Student: What are the target and the starting antibody?

Tutor: The target is the LPS-assembly lipoprotein LptE from Jeongeupia: MRYLLIVATLLLTACGFHLRGQGTGGAFAYTTATVTGGGGTASALREYLSVLPDVKLLDKPGKDTPQIDVISEGDNQKVLTVNSSGRVSEYRVYYTVAFRVRLGDGYLIDDGKVQLFRDYTYDENNPLGEDAEKAQLVEGMQRDASQNILRRIAAAARNADKLKANPPPPKLSPTEQMLKSLQ

The starting Fv is: VH: QVQLVQSGAEVKKPGSSVKVSCKASGGTFSKDYISWVRQAPGQGLEWMGGIEPADGITNYAQKFQGRVTITADESTSTAYMELSSLRSEDTAVYYCARERIVEDEFGSIFLDGMDIWGQGTTVTVSS VL: QSALTQPASVSASPGQSITISCTGTSSDIKFLFDYSWYQQHPGKAPKLLIFDVKKRASGVSHRFSGSKSGNTASLTISGLQAEDEADYYCASVANIWTWVFGTGTKVTVL

Folding the sequences together gives this model.
Amino acid sequence: MRYLLIVATLLLTACGFHLRGQGTGGAFAYTTATVTGGGGTASALREYLSVLPDVKLLDKPGKDTPQIDVISEGDNQKVLTVNSSGRVSEYRVYYTVAFRVRLGDGYLIDDGKVQLFRDYTYDENNPLGEDAEKAQLVEGMQRDASQNILRRIAAAARNADKLKANPPPPKLSPTEQMLKSLQ
Amino acid sequence: QVQLVQSGAEVKKPGSSVKVSCKASGGTFSKDYISWVRQAPGQGLEWMGGIEPADGITNYAQKFQGRVTITADESTSTAYMELSSLRSEDTAVYYCARERIVEDEFGSIFLDGMDIWGQGTTVTVSS
Amino acid sequence: QSALTQPASVSASPGQSITISCTGTSSDIKFLFDYSWYQQHPGKAPKLLIFDVKKRASGVSHRFSGSKSGNTASLTISGLQAEDEADYYCASVANIWTWVFGTGTKVTVL
Repeated sequence: MRYLLIVATLLLTACGFHLRGQGTGGAFAYTTATVTGGGGTASALREYLSVLPDVKLLDKPGKDTPQIDVISEGDNQKVLTVNSSGRVSEYRVYYTVAFRVRLGDGYLIDDGKVQLFRDYTYDENNPLGEDAEKAQLVEGMQRDASQNILRRIAAAARNADKLKANPPPPKLSPTEQMLKSLQ
Repeated sequence: QVQLVQSGAEVKKPGSSVKVSCKASGGTFSKDYISWVRQAPGQGLEWMGGIEPADGITNYAQKFQGRVTITADESTSTAYMELSSLRSEDTAVYYCARERIVEDEFGSIFLDGMDIWGQGTTVTVSS
Repeated sequence: QSALTQPASVSASPGQSITISCTGTSSDIKFLFDYSWYQQHPGKAPKLLIFDVKKRASGVSHRFSGSKSGNTASLTISGLQAEDEADYYCASVANIWTWVFGTGTKVTVL
């Protein structure tokens, strides 16, 4: 299941479009990367990048190496639904990631965030089963967050290539920069 | 344009409760997050809690957990904040404010900050 | 107790630039991101200036800018004007969908 999601996402980033990193199968715009962070999203990023044949994970960044820093990550849970007897019947589990991506002397993404959620049905008569279900949801959100980060890196790389090919006029205000951002 | 109109000033005795309303107009209430923020005389802003009106999910600041109840009625586009066991230090202006719940192009969900504020409701707690 | 500390006051002459800091001071706050800044004139509701660290709210002057470094957000007001005399509050996400306000900064235009 997880590898099908990885393959599907990577194919979408490569379909009919290529940037730097020609020959990687179009999955990641760079040939090297670093990943820092101790959580499940950082682990998923390392796993995804390590299976790409043209990408090498480095300990120290080179000149053109994106540095993916997962600054913090974690989950939080809230009651979603209460049944007619006043007992919790559904929870919403949120997953939040703060990250940045450095490239050279600057930032490819300087203040990145991912916020996701999943709902699950709660059965108070099966607490061990519910703990396992929550753990699987959190792991799934960590993998989805890693794919979110990879898609954002690909989009940022495409924007950087467009700016080199067609340089903008003199500096824009922050508001004008936001309006110009490629989407 | 979205507007938030709050109920009028209240004078309450210690130990009682107060319920402040916040009616939204001119927007999509179900796609907003409604926060409650108070400000005691001469003091700063203090976030109390908030609600997602579509799902009824509430979040409370730890300080107010157990004394505050926030609700919303989608049919009237109205949020409510009830504060119980009132004390003199609960004398303040109580604001509601909305934030937009936004999904970005990559599927991440976030809030845009409190861009629309109610006019405030003064609650005075005195014996 | 607020986990975001601001200077109590800042003053400058018209035309000058000021910077207001907003620093996370508690290890109990798991996430400090989505910084926003609010301006409040006496007797008025707060007004959103900056959200998502550096995005300017609609209709807000380009003289206001936001930035962040580590757990410290900054609001810069360039070309200070008399109407900028107000209280300024930062806010950040303390936990998902939960907020904390900074201690507030009174700006005085000399």

Numbering runs sequentially along each chain. All structures here are computed, and every effect on binding is estimated from them rather than measured.

Student: Where does the antibody sit?

Tutor: Mostly across the target's strands, which present basic K78, R92 and K113 alongside Y94, Q115 and F117. Heavy CDR-H3 also reaches a helix bearing R151 and R152.

Student: What happens with light D to Y at position 34, in CDR-L1?

Tutor: The variant is predicted to bind worse than its parent, the best design so far. Light D34 packs against target K113 and forms a salt bridge with it. Tyrosine is bulkier and uncharged, which may explain why no reliable pose emerges.

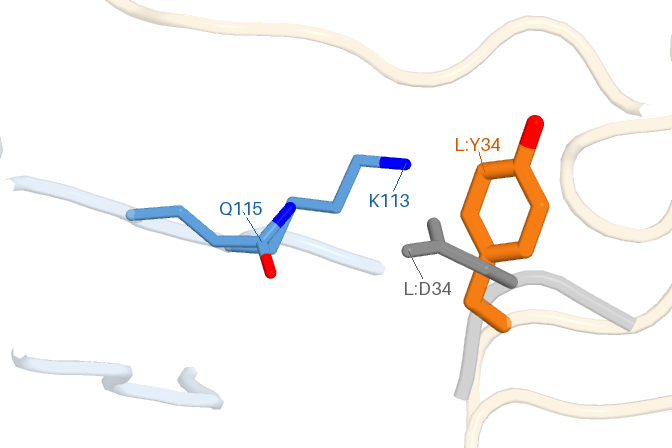
Light D to Y at position 34 is overlaid on the parent's pose near target K113 and Q115, with the old side chain gray, the new orange and target residues blue. Throughout, dashed lines are the polar contacts of just the one model drawn; the text counts only contacts that most of the models share.

Student: And light F to Q at position 31, in the same loop?

Tutor: Predicted binding is about the same, so the parent stays. The ring rests on target S72 and T96, whereas glutamine finds no lasting contact. Heavy I109 also loses a hydrogen bond to target Q115. Apparently this parent can spare the ring's packing.

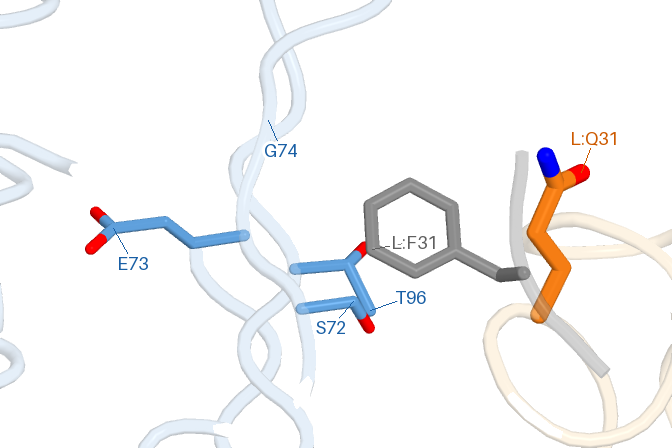
Light F to Q at position 31 is shown with target S72, E73, G74 and T96.

Student: What about heavy N to V at position 59, heavy E to D at position 105 and light W to F at position 97?

Tutor: Together they are predicted to bind worse, with no dependable pose. In the parent, heavy N59 in CDR-H2 hydrogen-bonds to target K78, light W97 in CDR-L3 lies against target Y94, and heavy E105 in CDR-H3 has no steady partner. Valine's side chain cannot hydrogen-bond, but no single mutation can be blamed.

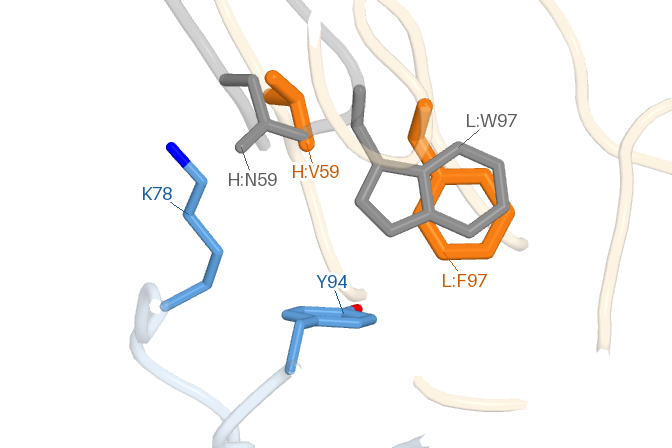
Light W to F at position 97 and heavy N to V at position 59 appear with target K78 and Y94.

Student: How does heavy F to D at position 106, in CDR-H3, fare?

Tutor: It too is predicted to bind worse. The phenylalanine packs against R151, R152 and A155 on the target helix, while its backbone hydrogen-bonds to N148 and R151. Aspartate might seem suited to arginines, yet the model cannot place the variant confidently. The helix probably favors a broad nonpolar surface here.

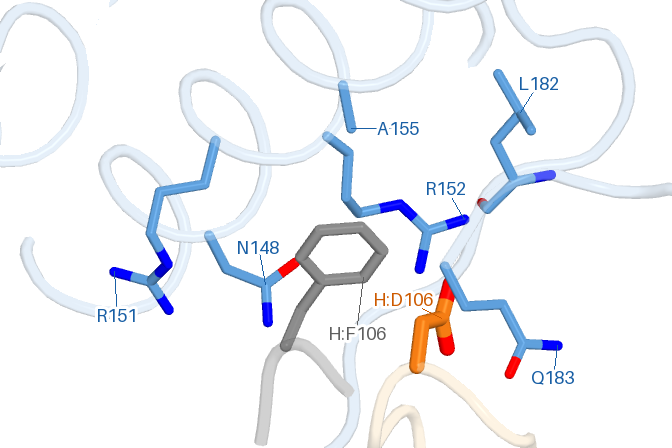
Heavy F to D at position 106 is overlaid on the parent's pose beside target N148, R151, R152 and A155.

Student: What about heavy N to E at position 59?

Tutor: Expected binding is essentially unchanged, and the mutation is not kept. The hydrogen bond to target K78 becomes a salt bridge, and heavy I109 gains packing on target Q115. Perhaps the cost of taking a charge out of water offsets the new attraction.

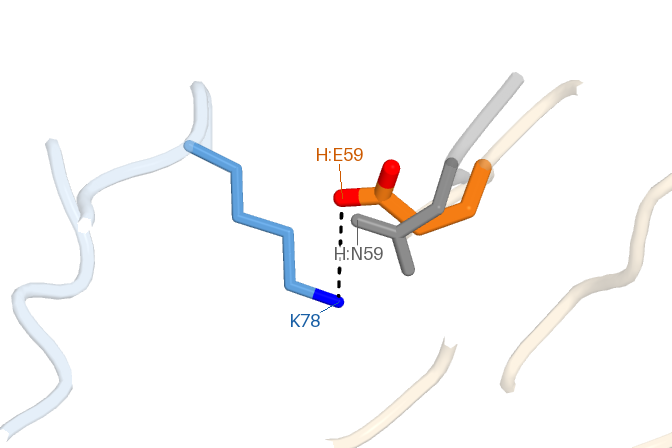
Heavy N to E at position 59 is shown with target K78.

Student: And heavy F to L at position 110, light F to Y at position 33 and light V to P at position 53?

Tutor: That variant is predicted to bind worse. Heavy F110 in CDR-H3 and light F33 in CDR-L1 both lean on target K113, the latter also on T96, while light V53 in CDR-L2 grazes target D111. The variant has no trustworthy pose. Disturbed packing around the lysine or a proline-distorted loop could be responsible.

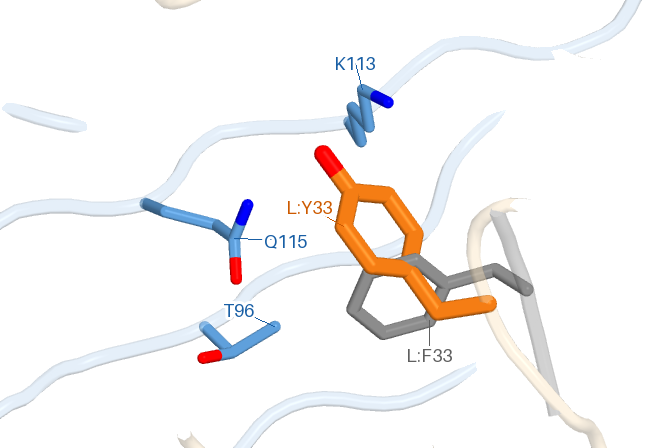
Light F to Y at position 33 is overlaid on the parent's pose near target T96, K113 and Q115.

Student: What does light I to Y at position 96, in CDR-L3, do?

Tutor: It is predicted to bind better and becomes the parent. Isoleucine packs against target N76, Y94 and Q115; tyrosine keeps N76 and Y94. A ring may suit that surface, but the contacts do not explain the gain.

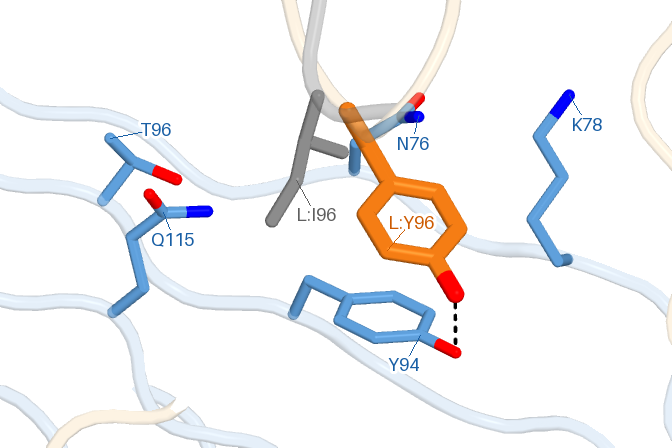
Light I to Y at position 96 appears with target N76, K78, Y94, T96 and Q115.

Student: What about heavy S to N at position 108, light F to H at position 31 and light D to W at position 34?

Tutor: This combination is predicted to bind far worse, without a convincing pose. In the parent, heavy S108 in CDR-H3 hydrogen-bonds to the backbone of target Q115, light F31 covers target S72, E73 and T96, and light D34 pairs with target K113. Losing that salt bridge is a plausible contributor, given the earlier tyrosine result, though the effects are inseparable.

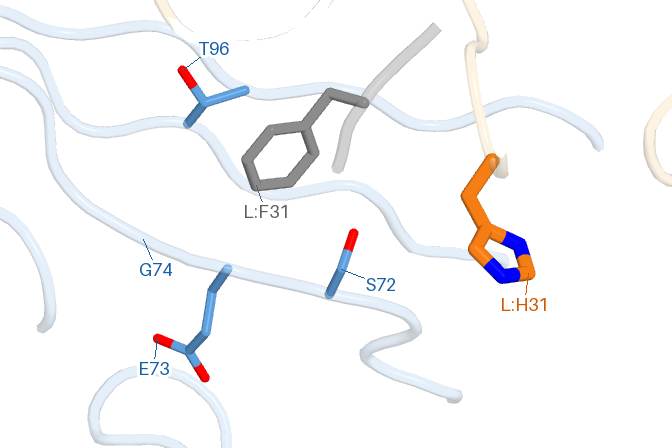
Light F to H at position 31 is overlaid on the parent's pose near target S72, E73, G74 and T96.

Student: And heavy E to D at position 99, heavy I to L at position 109 and light Y to I at position 96?

Tutor: The variant is predicted to bind better, so all three carry forward, undoing the tyrosine. In CDR-H3, neither acid at heavy 99 holds a target contact, and leucine at heavy 109 preserves isoleucine's backbone pairing with target Q115 and packing on F117. Light 96 still meets target N76 and Y94. Elsewhere, light F31 gains target A98 and heavy F110 leaves target K113. These shifts single out no cause.

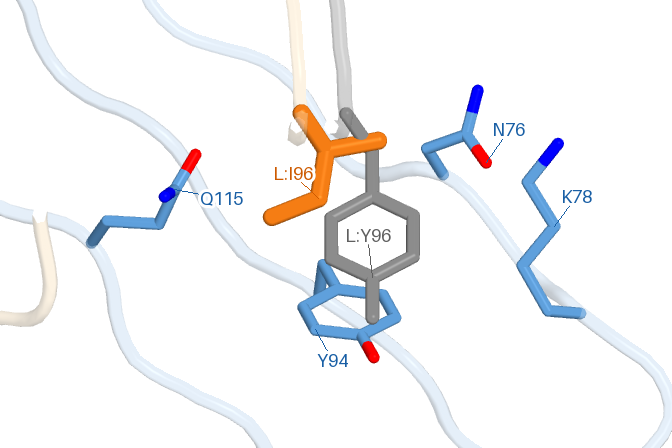
Light Y to I at position 96 is shown with target N76, K78, Y94 and Q115.

Student: What about light F to S at position 31?

Tutor: It is predicted to bind far worse. The ring now spans target S72, E73, T96 and A98. With serine the antibody docks differently, and that residue only brushes target R118 and L137. Since glutamine was tolerated earlier, serine may be too small, or this parent may depend more on the ring.

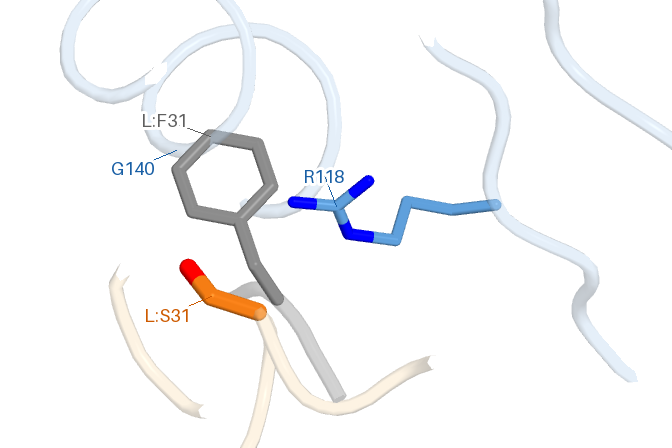
Light F to S at position 31 is shown near target R118 and G140, with the parent overlaid on the variant's pose.

Student: And heavy L to G at position 109?

Tutor: The model predicts far worse binding and settles on no pose. Glycine could still pair its backbone with target Q115, but it has no side chain to lay on F117. Its flexibility may also loosen the loop.

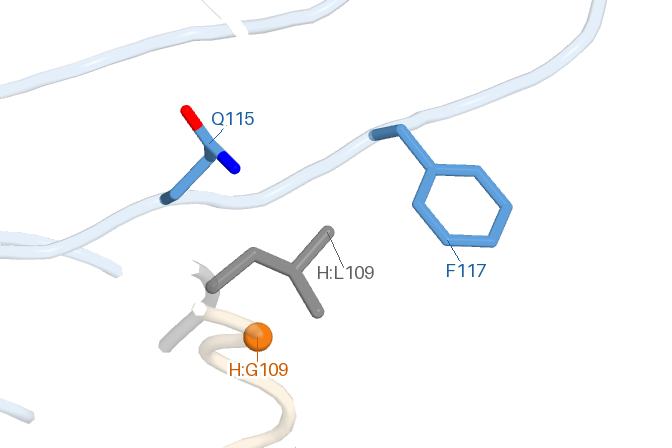
Heavy L to G at position 109 appears with target Q115 and F117.

Student: How about heavy E to R at position 52, in CDR-H2?

Tutor: That variant is predicted to bind far worse, and its placement is uncertain. The glutamate hydrogen-bonds to target Y94 in this parent and forms a salt bridge with R92 in the starting design. Arginine probably brings unwelcome bulk and positive charge near R92.

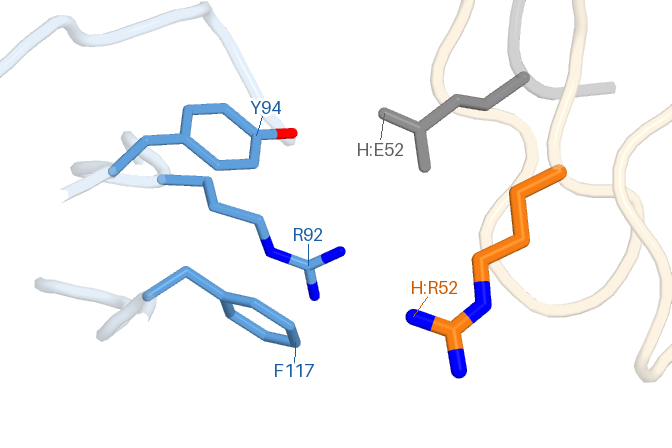
Heavy E to R at position 52 is shown with target R92, Y94 and F117.

Student: What about heavy D to S at position 55, heavy L to E at position 109 and light I to N at position 96?

Tutor: Together they are predicted to bind far worse, with no credible pose. Heavy D55 in CDR-H2 touches target L80 and forms a salt bridge with R92, which serine cannot. The other mutations put polar groups where nonpolar side chains meet target F117, N76 and Y94. Any of these could contribute.

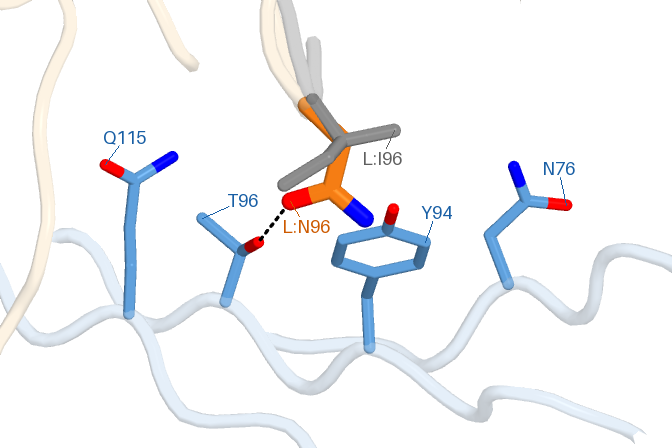
Light I to N at position 96 appears with target N76, Y94, T96 and Q115.

Student: And light W to Q at position 97?

Tutor: This one is predicted to bind better and is kept. In this parent tryptophan packs on target Q115; glutamine only skims Y94 and Q115. Meanwhile heavy L109 gains packing on target Y94, light K30 reaches target S72, and heavy E52 loses its hydrogen bond to Y94. Removing the bulky ring may let neighbors settle closer.

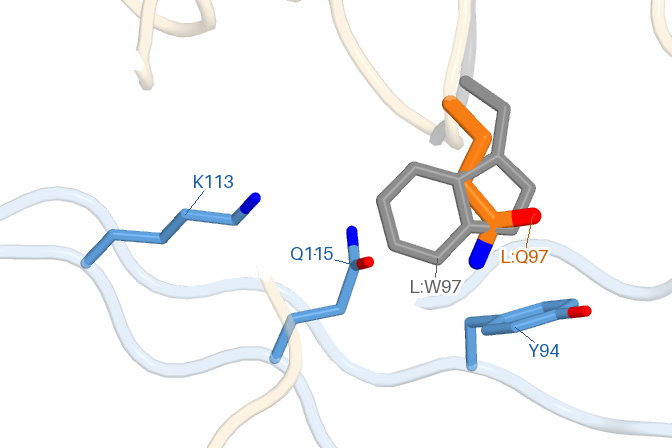
Light W to Q at position 97 is shown with target Y94, K113 and Q115.

Student: Which design is best overall?

Tutor: That variant, which is predicted to bind far better than the start, with moderate confidence in its interface. It carries heavy E to D at position 99, heavy I to L at position 109 and light W to Q at position 97: VH: QVQLVQSGAEVKKPGSSVKVSCKASGGTFSKDYISWVRQAPGQGLEWMGGIEPADGITNYAQKFQGRVTITADESTSTAYMELSSLRSEDTAVYYCARDRIVEDEFGSLFLDGMDIWGQGTTVTVSS VL: QSALTQPASVSASPGQSITISCTGTSSDIKFLFDYSWYQQHPGKAPKLLIFDVKKRASGVSHRFSGSKSGNTASLTISGLQAEDEADYYCASVANIQTWVFGTGTKVTVL

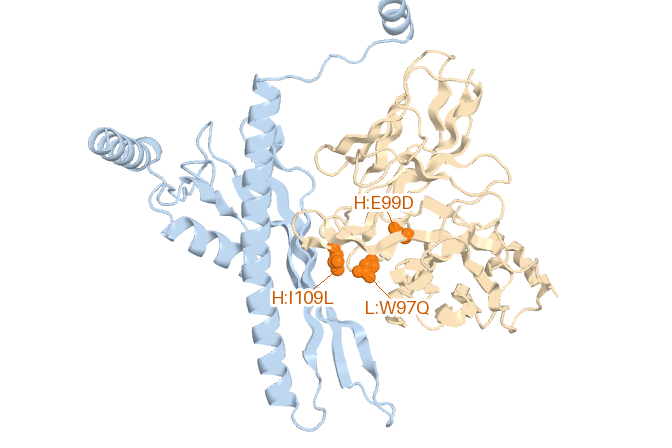
The whole final complex has the target in pale blue, the antibody in pale orange and side chains differing from the start as orange spheres.

Student: So what does this target want?

Tutor: The predictions favor an aliphatic side chain at heavy 109, covering target Y94 and F117 while its backbone pairs with Q115, and an aromatic ring at heavy 106 against the helix. They favor an acid at light 34 facing target K113. Heavy D55 opposite target R92, heavy S108 at Q115 and light F33 beside K113 persist too, though none is tested alone. Heavy 59 accepts asparagine or glutamate for target K78, light 96 takes isoleucine or tyrosine against N76 and Y94, and light 97 does better with glutamine than tryptophan. They disfavor arginine at heavy 52, aspartate at heavy 106, glycine at heavy 109, serine at light 31 and a bulky aromatic at light 34.